The target is protein Syd from Yersinia pestis bv. Antiqua.

Target sequence: MDLNISTALRSFTQRYIDLWQQQTGHLPASKELYGVPSPCIVETGEDQVFWQPQAFLPEATLTNIERALEIQLHPDIHDFYTQQYAGDMMADLGNHRFTLLQVWSEDDFIRLQENLIGHLVTQKRLKLSPTLFLATTSSEMTMASLCNVSGNVVLEQFGSDKRTLLASTLSHFLDALRPVLPE

Starting nanobody, numbered sequentially along the chain: EVQLVESGGGVVQPGGSLRLSCAASGFTLSKYTTYWYRQAAGIERELIASIKPDGSTDYVDSVKGRFTISRDNSENTMYLQMNSLRAEDTGLYYCAKRDKYYRYPPPYNPDGLGVWGQGTLVTVSS

A model of the two together, with the target as the first chain:
Amino acid sequence: MDLNISTALRSFTQRYIDLWQQQTGHLPASKELYGVPSPCIVETGEDQVFWQPQAFLPEATLTNIERALEIQLHPDIHDFYTQQYAGDMMADLGNHRFTLLQVWSEDDFIRLQENLIGHLVTQKRLKLSPTLFLATTSSEMTMASLCNVSGNVVLEQFGSDKRTLLASTLSHFLDALRPVLPE
Amino acid sequence: EVQLVESGGGVVQPGGSLRLSCAASGFTLSKYTTYWYRQAAGIERELIASIKPDGSTDYVDSVKGRFTISRDNSENTMYLQMNSLRAEDTGLYYCAKRDKYYRYPPPYNPDGLGVWGQGTLVTVSS
């Protein structure tokens, strides 16, 4: 069976929304995104926003990165970051807790591209094989990333070539995530 | 008005120790994740250590076990204790503050952090 990233990401996003509704009675909320404009915002509370995913601009791509760095990005990263506007979503995979990154707005898409470029340029300087970040952890040095060549999803540390396999594909990674409410 | 000022750099022999300070003004240091970066001649700044508001710390492998980041909230100052110094530790050392709403991994994009000090020079030479 050939699962695509769009299906896996929409499924996880729906499970995240369902968890919020089930446990809190409302859509996902974020104090961190309060005051940050986005098409995702449904309601603005006293100190937080309530949000839902929105369709991404169908013509937006990451090809500017490929051109600027003369690199071909793994196709899964294009699908991962251009499927929807959404807030970041917390999830567990086994004993790991991740915050899955998404694009909040058109402005945030510009920042995402700048940060992906910075990530890849730094890895090239350090002579590390290229990865593309997907999720953060509680550690500033540790993230979940897509290996650009293999398409494996790995746990990696900043500046290290030590990488631990999390999933053989991005769709399998997304399917295995369990949504978690932020604390 | 928001400022970070590094101090404590100098010349030291290999195997020696040095303590750097990063004095913050215009904001409460302990409310933000803050970092030490270093820059050797001819290369980009590289992250070496971080400390979160809750006091938890992280280090890159090249300094783990030799460097200790810490914070004194009453003095609004962050420190980097550097032990067992090596020639490759020579460089300009910067402290930086994460923007509260920044969401991307900051270790790979130092320009995204927002507020930087001017740096203090550490030279490790015989």

All structures and effects on binding here are computed predictions, not measurements.

## Mutant 1

The starting nanobody, our first incumbent, receives p.Tyr101Arg + p.Tyr104Lys. Its CDR3 Tyr101 grazes Syd's Glu32, while Tyr104 hydrogen-bonds to Syd's Asp108 and lies against Arg111, Leu112, Asn115 and Phe133. Predicted summary: a setback. Lys104 forms salt bridges with target Asp88 and Asp108, which may not repay the lost ring packing.

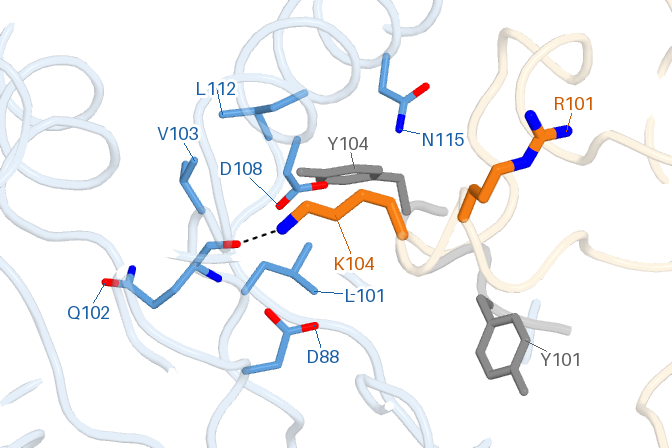
Replacements p.Tyr101Arg + p.Tyr104Lys, with old side chains gray, new ones orange, and target residues including Asp88 and Asp108 blue. Throughout, dashed lines are the polar contacts of just the one model drawn; the text counts only contacts that most of the models share.

## Mutant 2

In p.Lys52Asn + p.Asp58Val + p.Tyr104Ile, the same Tyr104 changes alongside two CDR2 residues that hydrogen-bond to Syd's Ser138–Glu140 loop. The prediction: a worse binder. The pose shifts, and although Ile104 still meets target Phe133, all three positions lose their hydrogen bonds, a plausible cost.

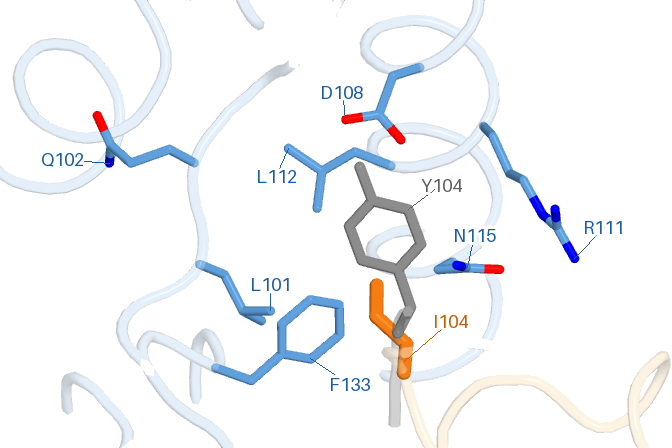
Replacement p.Tyr104Ile near target Leu101, Asn115 and Phe133.

## Mutant 3

The pair p.Tyr101Ser + p.Pro105Glu alters the lightly engaged Tyr101 and a CDR3 proline resting on Syd's Phe133, Thr136 and Met143. This mutant is expected to bind far less tightly. Both new residues engage target Arg111, and position 105 leaves its largely nonpolar patch, which probably suits a charge poorly.

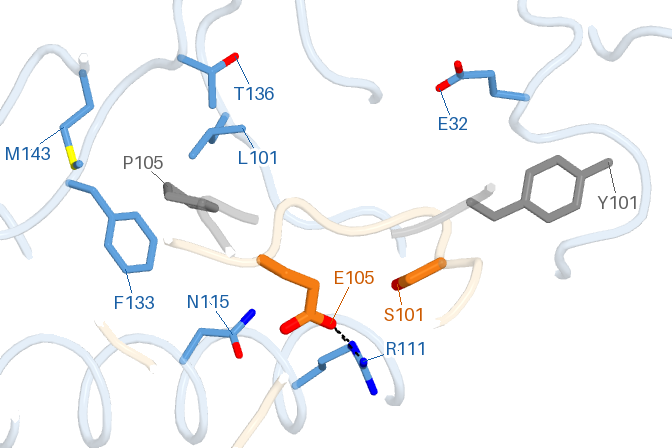
Replacements p.Tyr101Ser + p.Pro105Glu with target Arg111, Phe133 and Met143.

## Mutant 4

Next, p.Thr33Asn + p.Tyr104Asn + p.Pro106Lys removes the ring at 104 and changes two neighbours of target Glu140: CDR1 Thr33 rests against it and CDR3 Pro106 skims it. Computed summary: a large setback. No reliable pose emerges, so contacts cannot explain the result.

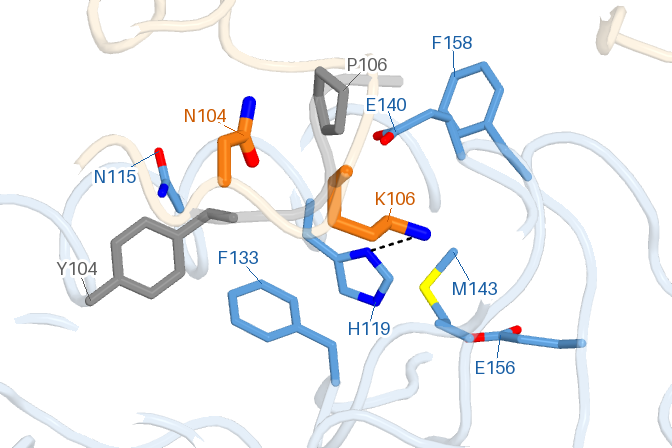
Replacements p.Tyr104Asn + p.Pro106Lys with target Asn115, Phe133 and Glu140.

## Mutant 5

With p.Tyr101His + p.Tyr104Asn, both the peripheral tyrosine and the one against Syd's Asp108–Asn115 helix change again. The forecast: a far worse binder. His101 meets target Val36, while Asn104 keeps only target Asn115, probably being too small to span the ring's site.

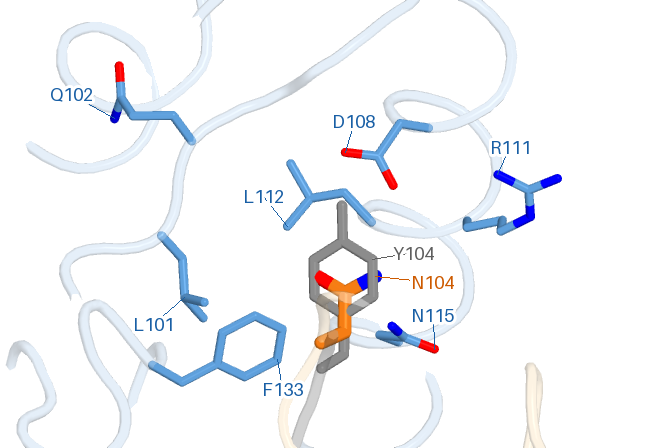
Replacement p.Tyr104Asn beside target Asp108, Leu112 and Asn115.

## Mutant 6

In p.Lys52Asn + p.Tyr102Thr + p.Pro105Phe, the outgoing residues respectively bond to Syd's Ser138 backbone, bond to its Asn115 and cover its Phe133 patch. Weaker binding is predicted. Asn52 keeps its bond, but Thr102 does not. Phe105 lies toward target Met141, and binder Tyr104 loses some helix contacts, suggesting that the bulkier ring displaces the loop.

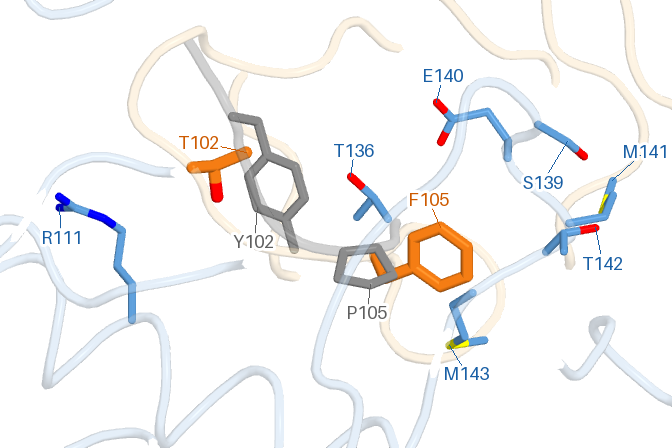
Replacements p.Tyr102Thr + p.Pro105Phe with target Arg111, Thr136 and Met141.

## Mutant 7

The single replacement p.Asp58Trp removes a CDR2 aspartate that hydrogen-bonds to Syd's Ser139 and Glu140 backbone. In sum, a predicted setback. Trp58 retains only packing against target Met141, and nearby contacts loosen. Bulk appears a poor substitute for polar bonds to this loop.

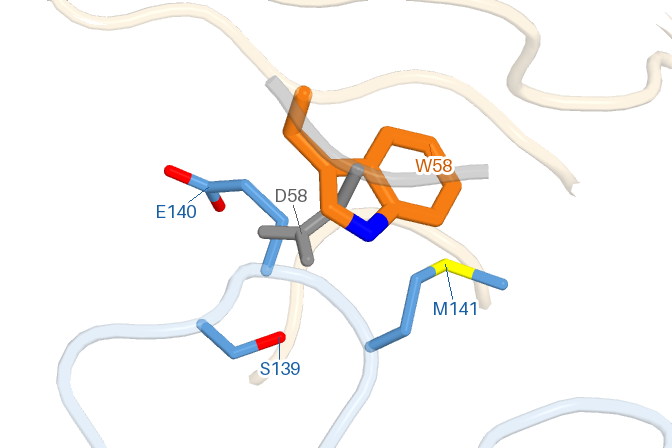
Replacement p.Asp58Trp beside target Ser139, Glu140 and Met141.

## Mutant 8

The pair p.Arg103Leu + p.Tyr108Trp lies in CDR3. Arg103 forms salt bridges with Syd's Asp88 and Asp108, and Tyr108 nestles among Syd's His119, Thr122, Met143 and Phe158. The prediction: a much worse binder. Lost charge pairing or crowding could be responsible, but there is no dependable pose to tell us.

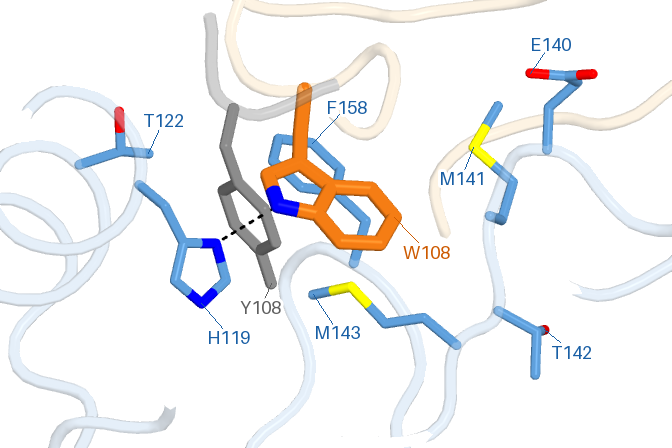
Replacement p.Tyr108Trp with target His119, Thr122 and Phe158.

## Mutant 9

Replacement p.Ser50Tyr enlarges a CDR2 residue touching target Glu140. The mutant is expected to bind about as tightly, and the incumbent stays. Tyr50 bonds to the backbone of target Glu140 and reaches Met141, but binder Asp58 releases target Ser139, so gains and losses may cancel.

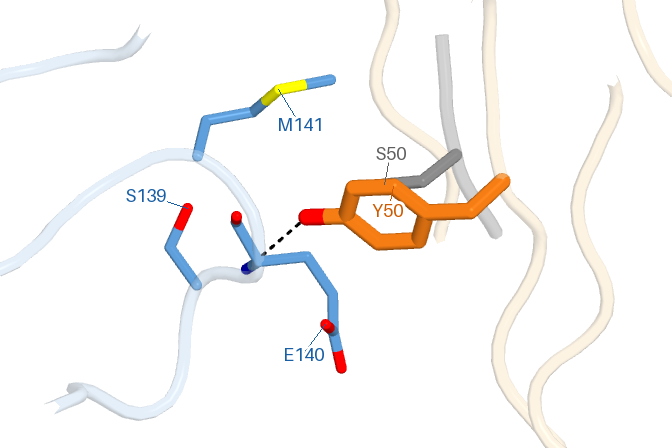
Replacement p.Ser50Tyr beside target Ser139, Glu140 and Met141.

## Mutant 10

Now p.Pro105Arg changes only the proline on Syd's Phe133, Thr136 and Met143. Predicted summary: a large setback. The complex cannot be modelled with confidence. The site probably needs proline's compact nonpolar shape, its backbone rigidity, or both.

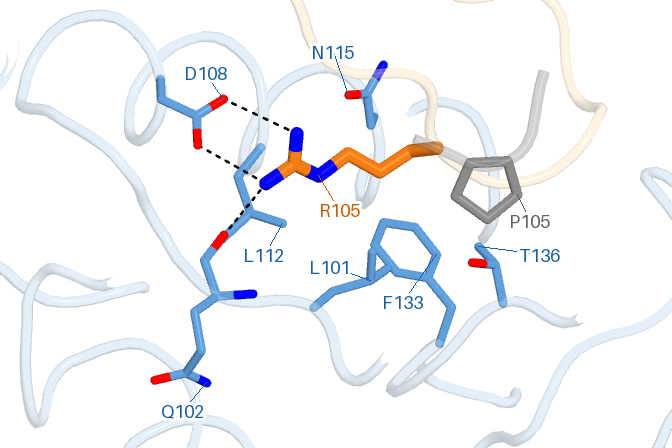
Replacement p.Pro105Arg with target Leu112, Phe133 and Thr136.

## Mutant 11

In p.Arg103Lys + p.Pro105His, that proline changes along with the arginine bridging Syd's Asp88 and Asp108. The computed result: a worse binder. Lys103 preserves the bridges, whereas His105 leaves target Phe133 and Met143 for Glu140, making it the likelier cause.

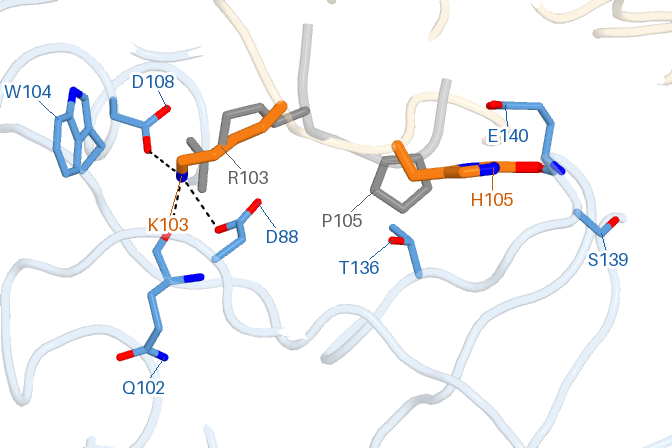
Replacements p.Arg103Lys + p.Pro105His with target Asp88, Asp108 and Glu140.

## Mutant 12

The set p.Ser50Tyr + p.Asp58Phe + p.Tyr101Arg changes two residues on Syd's Glu140 loop and the tyrosine brushing its Glu32. Binding is expected to weaken. Phe58 lacks the aspartate's hydrogen bonds, and Arg101 contacts target Arg111, bringing positive charges together. Either could contribute.

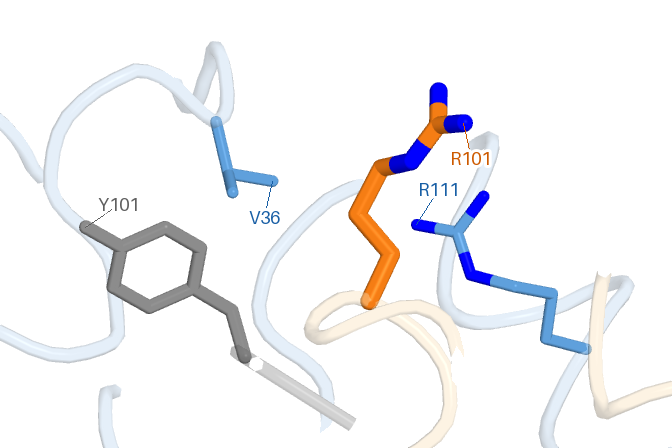
Replacement p.Tyr101Arg near target Val36 and Arg111, with the old binder overlaid on the new pose.

## Mutant 13

In p.Tyr102His + p.Tyr108Leu + p.Asn109Glu, two hydrogen-bond partners of Syd's Asn115 change, as does the ring between its His119 and Phe158. Predicted summary: probably a setback. Glu109 pairs with target Arg125, but Leu108 loses target His119 and Met143, perhaps underfilling the site.

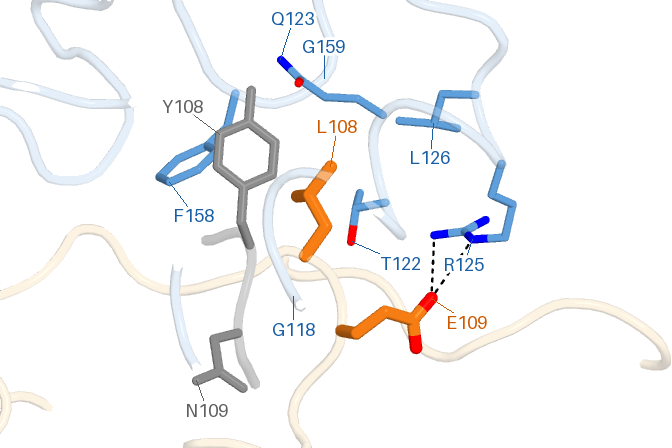
Replacements p.Tyr108Leu + p.Asn109Glu with target Thr122, Arg125 and Phe158.

## Mutant 14

Next, p.Ser50Glu + p.Asp58His + p.Tyr104Glu alters residues touching Syd's Glu140, Ser139 and Asp108, respectively. The forecast: a far worse binder. Without a trustworthy pose, repulsion between the new glutamates and these acidic surfaces remains a guess.

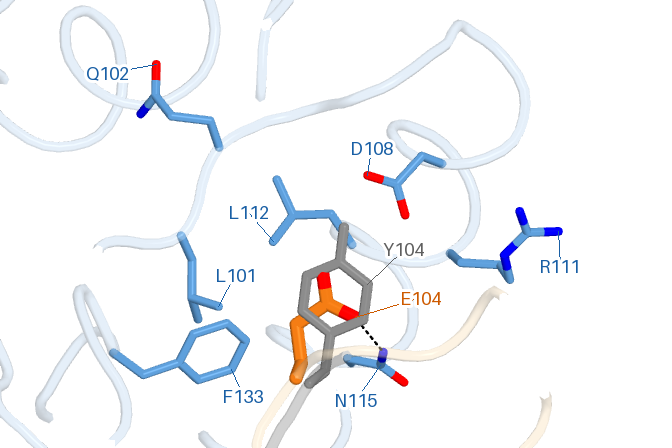
Replacement p.Tyr104Glu with target Asp108, Arg111 and Phe133.

## Mutant 15

The CDR3 pair p.Pro106Val + p.Asp111Leu changes a proline skimming target Glu140 and an aspartate with no stable partner. The mutant is expected to bind more tightly and becomes the incumbent. Val106 remains marginal, while Leu111 rests against target Glu114. Binder Tyr108 gains target Gln123 and Leu126, and framework Asp61 bonds to target Gln157. Removing a negative charge near Syd's Glu114 may help the loop settle, though neither replacement is tested alone.

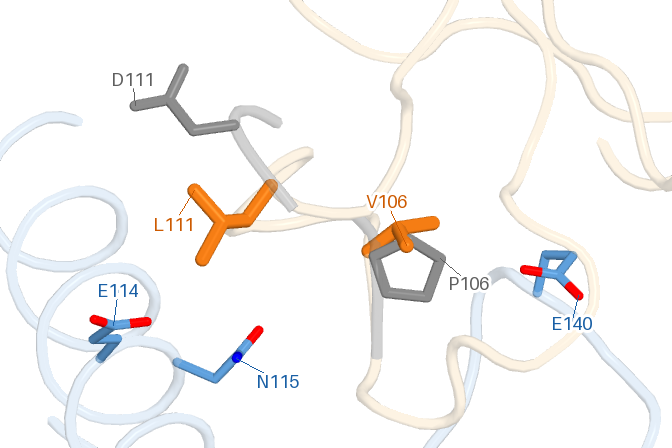
Replacements p.Pro106Val + p.Asp111Leu with target Glu114, Asn115 and Glu140.

## Mutant 16

On this background, p.Gly114Asp changes a CDR3 glycine with no lasting target contact. Computed summary: a slight improvement, which is carried forward. Asp114 has no steady partner either, though binder Pro107 now touches target Met143. The contacts offer no clear explanation.

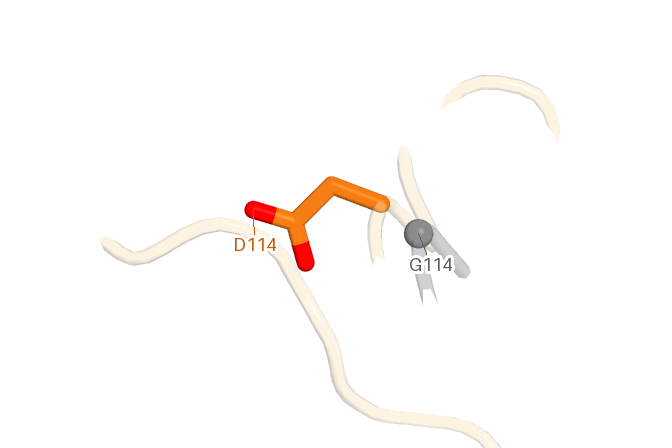
Replacement p.Gly114Asp, with no target residue close enough to draw.

## Mutant 17

In p.Pro107Ala + p.Tyr108Phe, both outgoing residues touch Syd's Met143 and Phe158, and the tyrosine also lines its helix around Thr122. The prediction: essentially no change in binding, so the incumbent stays. Ala107 loses target Met143, but Phe108 keeps all the tyrosine's contacts, suggesting that the hydroxyl is dispensable.

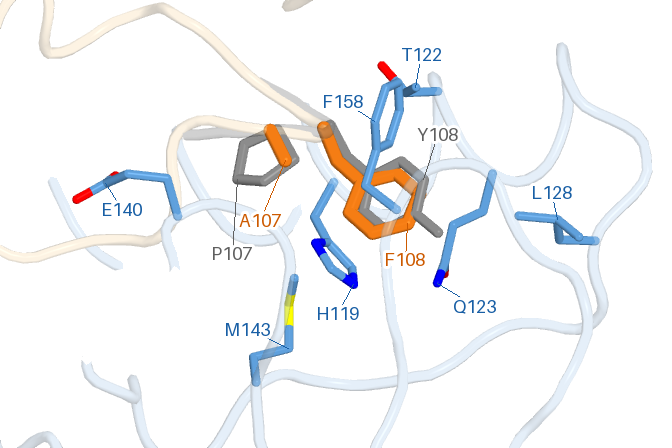
Replacements p.Pro107Ala + p.Tyr108Phe with target Thr122, Met143 and Phe158.

## Mutant 18

The set p.Asp99Glu + p.Pro107Ala + p.Pro110Thr changes the same proline and two CDR3 residues lacking steady target contacts. It is expected to bind slightly more tightly and becomes the incumbent. Ala107 keeps target Phe158, Thr110 stays unengaged, and Glu99 forms a salt bridge with target Arg111. Glutamate's longer reach may help, but its effect is not isolated.

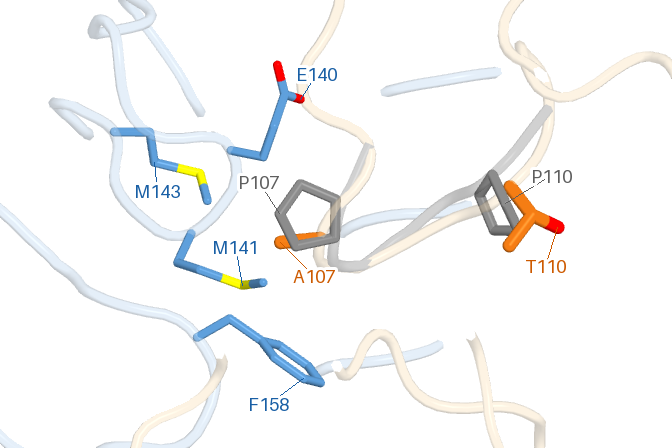
Replacements p.Pro107Ala + p.Pro110Thr with target Met143 and Phe158.

## What Syd wants from a binder

The best design carries p.Asp99Glu + p.Pro106Val + p.Pro107Ala + p.Pro110Thr + p.Asp111Leu + p.Gly114Asp. It has a confidently modelled interface and is predicted to bind far better than the start.

Final sequence: EVQLVESGGGVVQPGGSLRLSCAASGFTLSKYTTYWYRQAAGIERELIASIKPDGSTDYVDSVKGRFTISRDNSENTMYLQMNSLRAEDTGLYYCAKREKYYRYPVAYNTLGLDVWGQGTLVTVSS

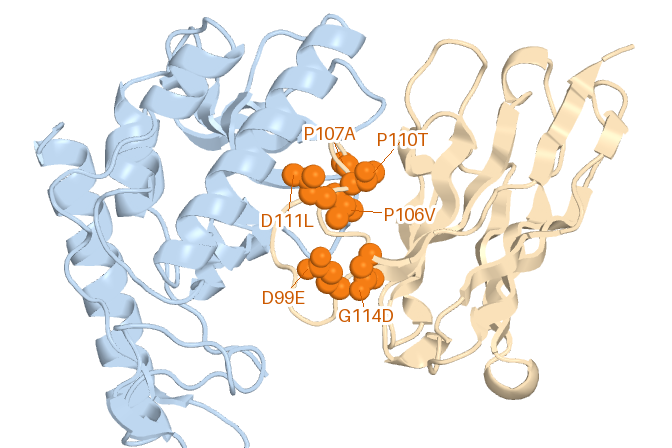
The final complex, with Syd pale blue, the nanobody pale orange and side chains that differ from the start as orange spheres.

The predictions favor preserving the binder's CDR3 core: a positive charge at 103 for Syd's Asp88 and Asp108, tyrosine at 104 for helix packing and hydrogen bonds, proline at 105 on Syd's Phe133 patch, and tyrosine or phenylalanine at 108. Syd's Ser138–Glu140 loop suits polar partners, supplied by binder Tyr35, Lys52, Asp58 and Arg98. Of these preferences, only those at 58 and 105 are backed by single replacements.

The predicted gains come from around that core, in mutants that include leucine at 111 against Syd's Glu114 and glutamate at 99 opposite its Arg111. The predictions argue against large aromatics at binder position 58, charged or bulky residues at 105, and giving up the ring at 104, even in exchange for new salt bridges.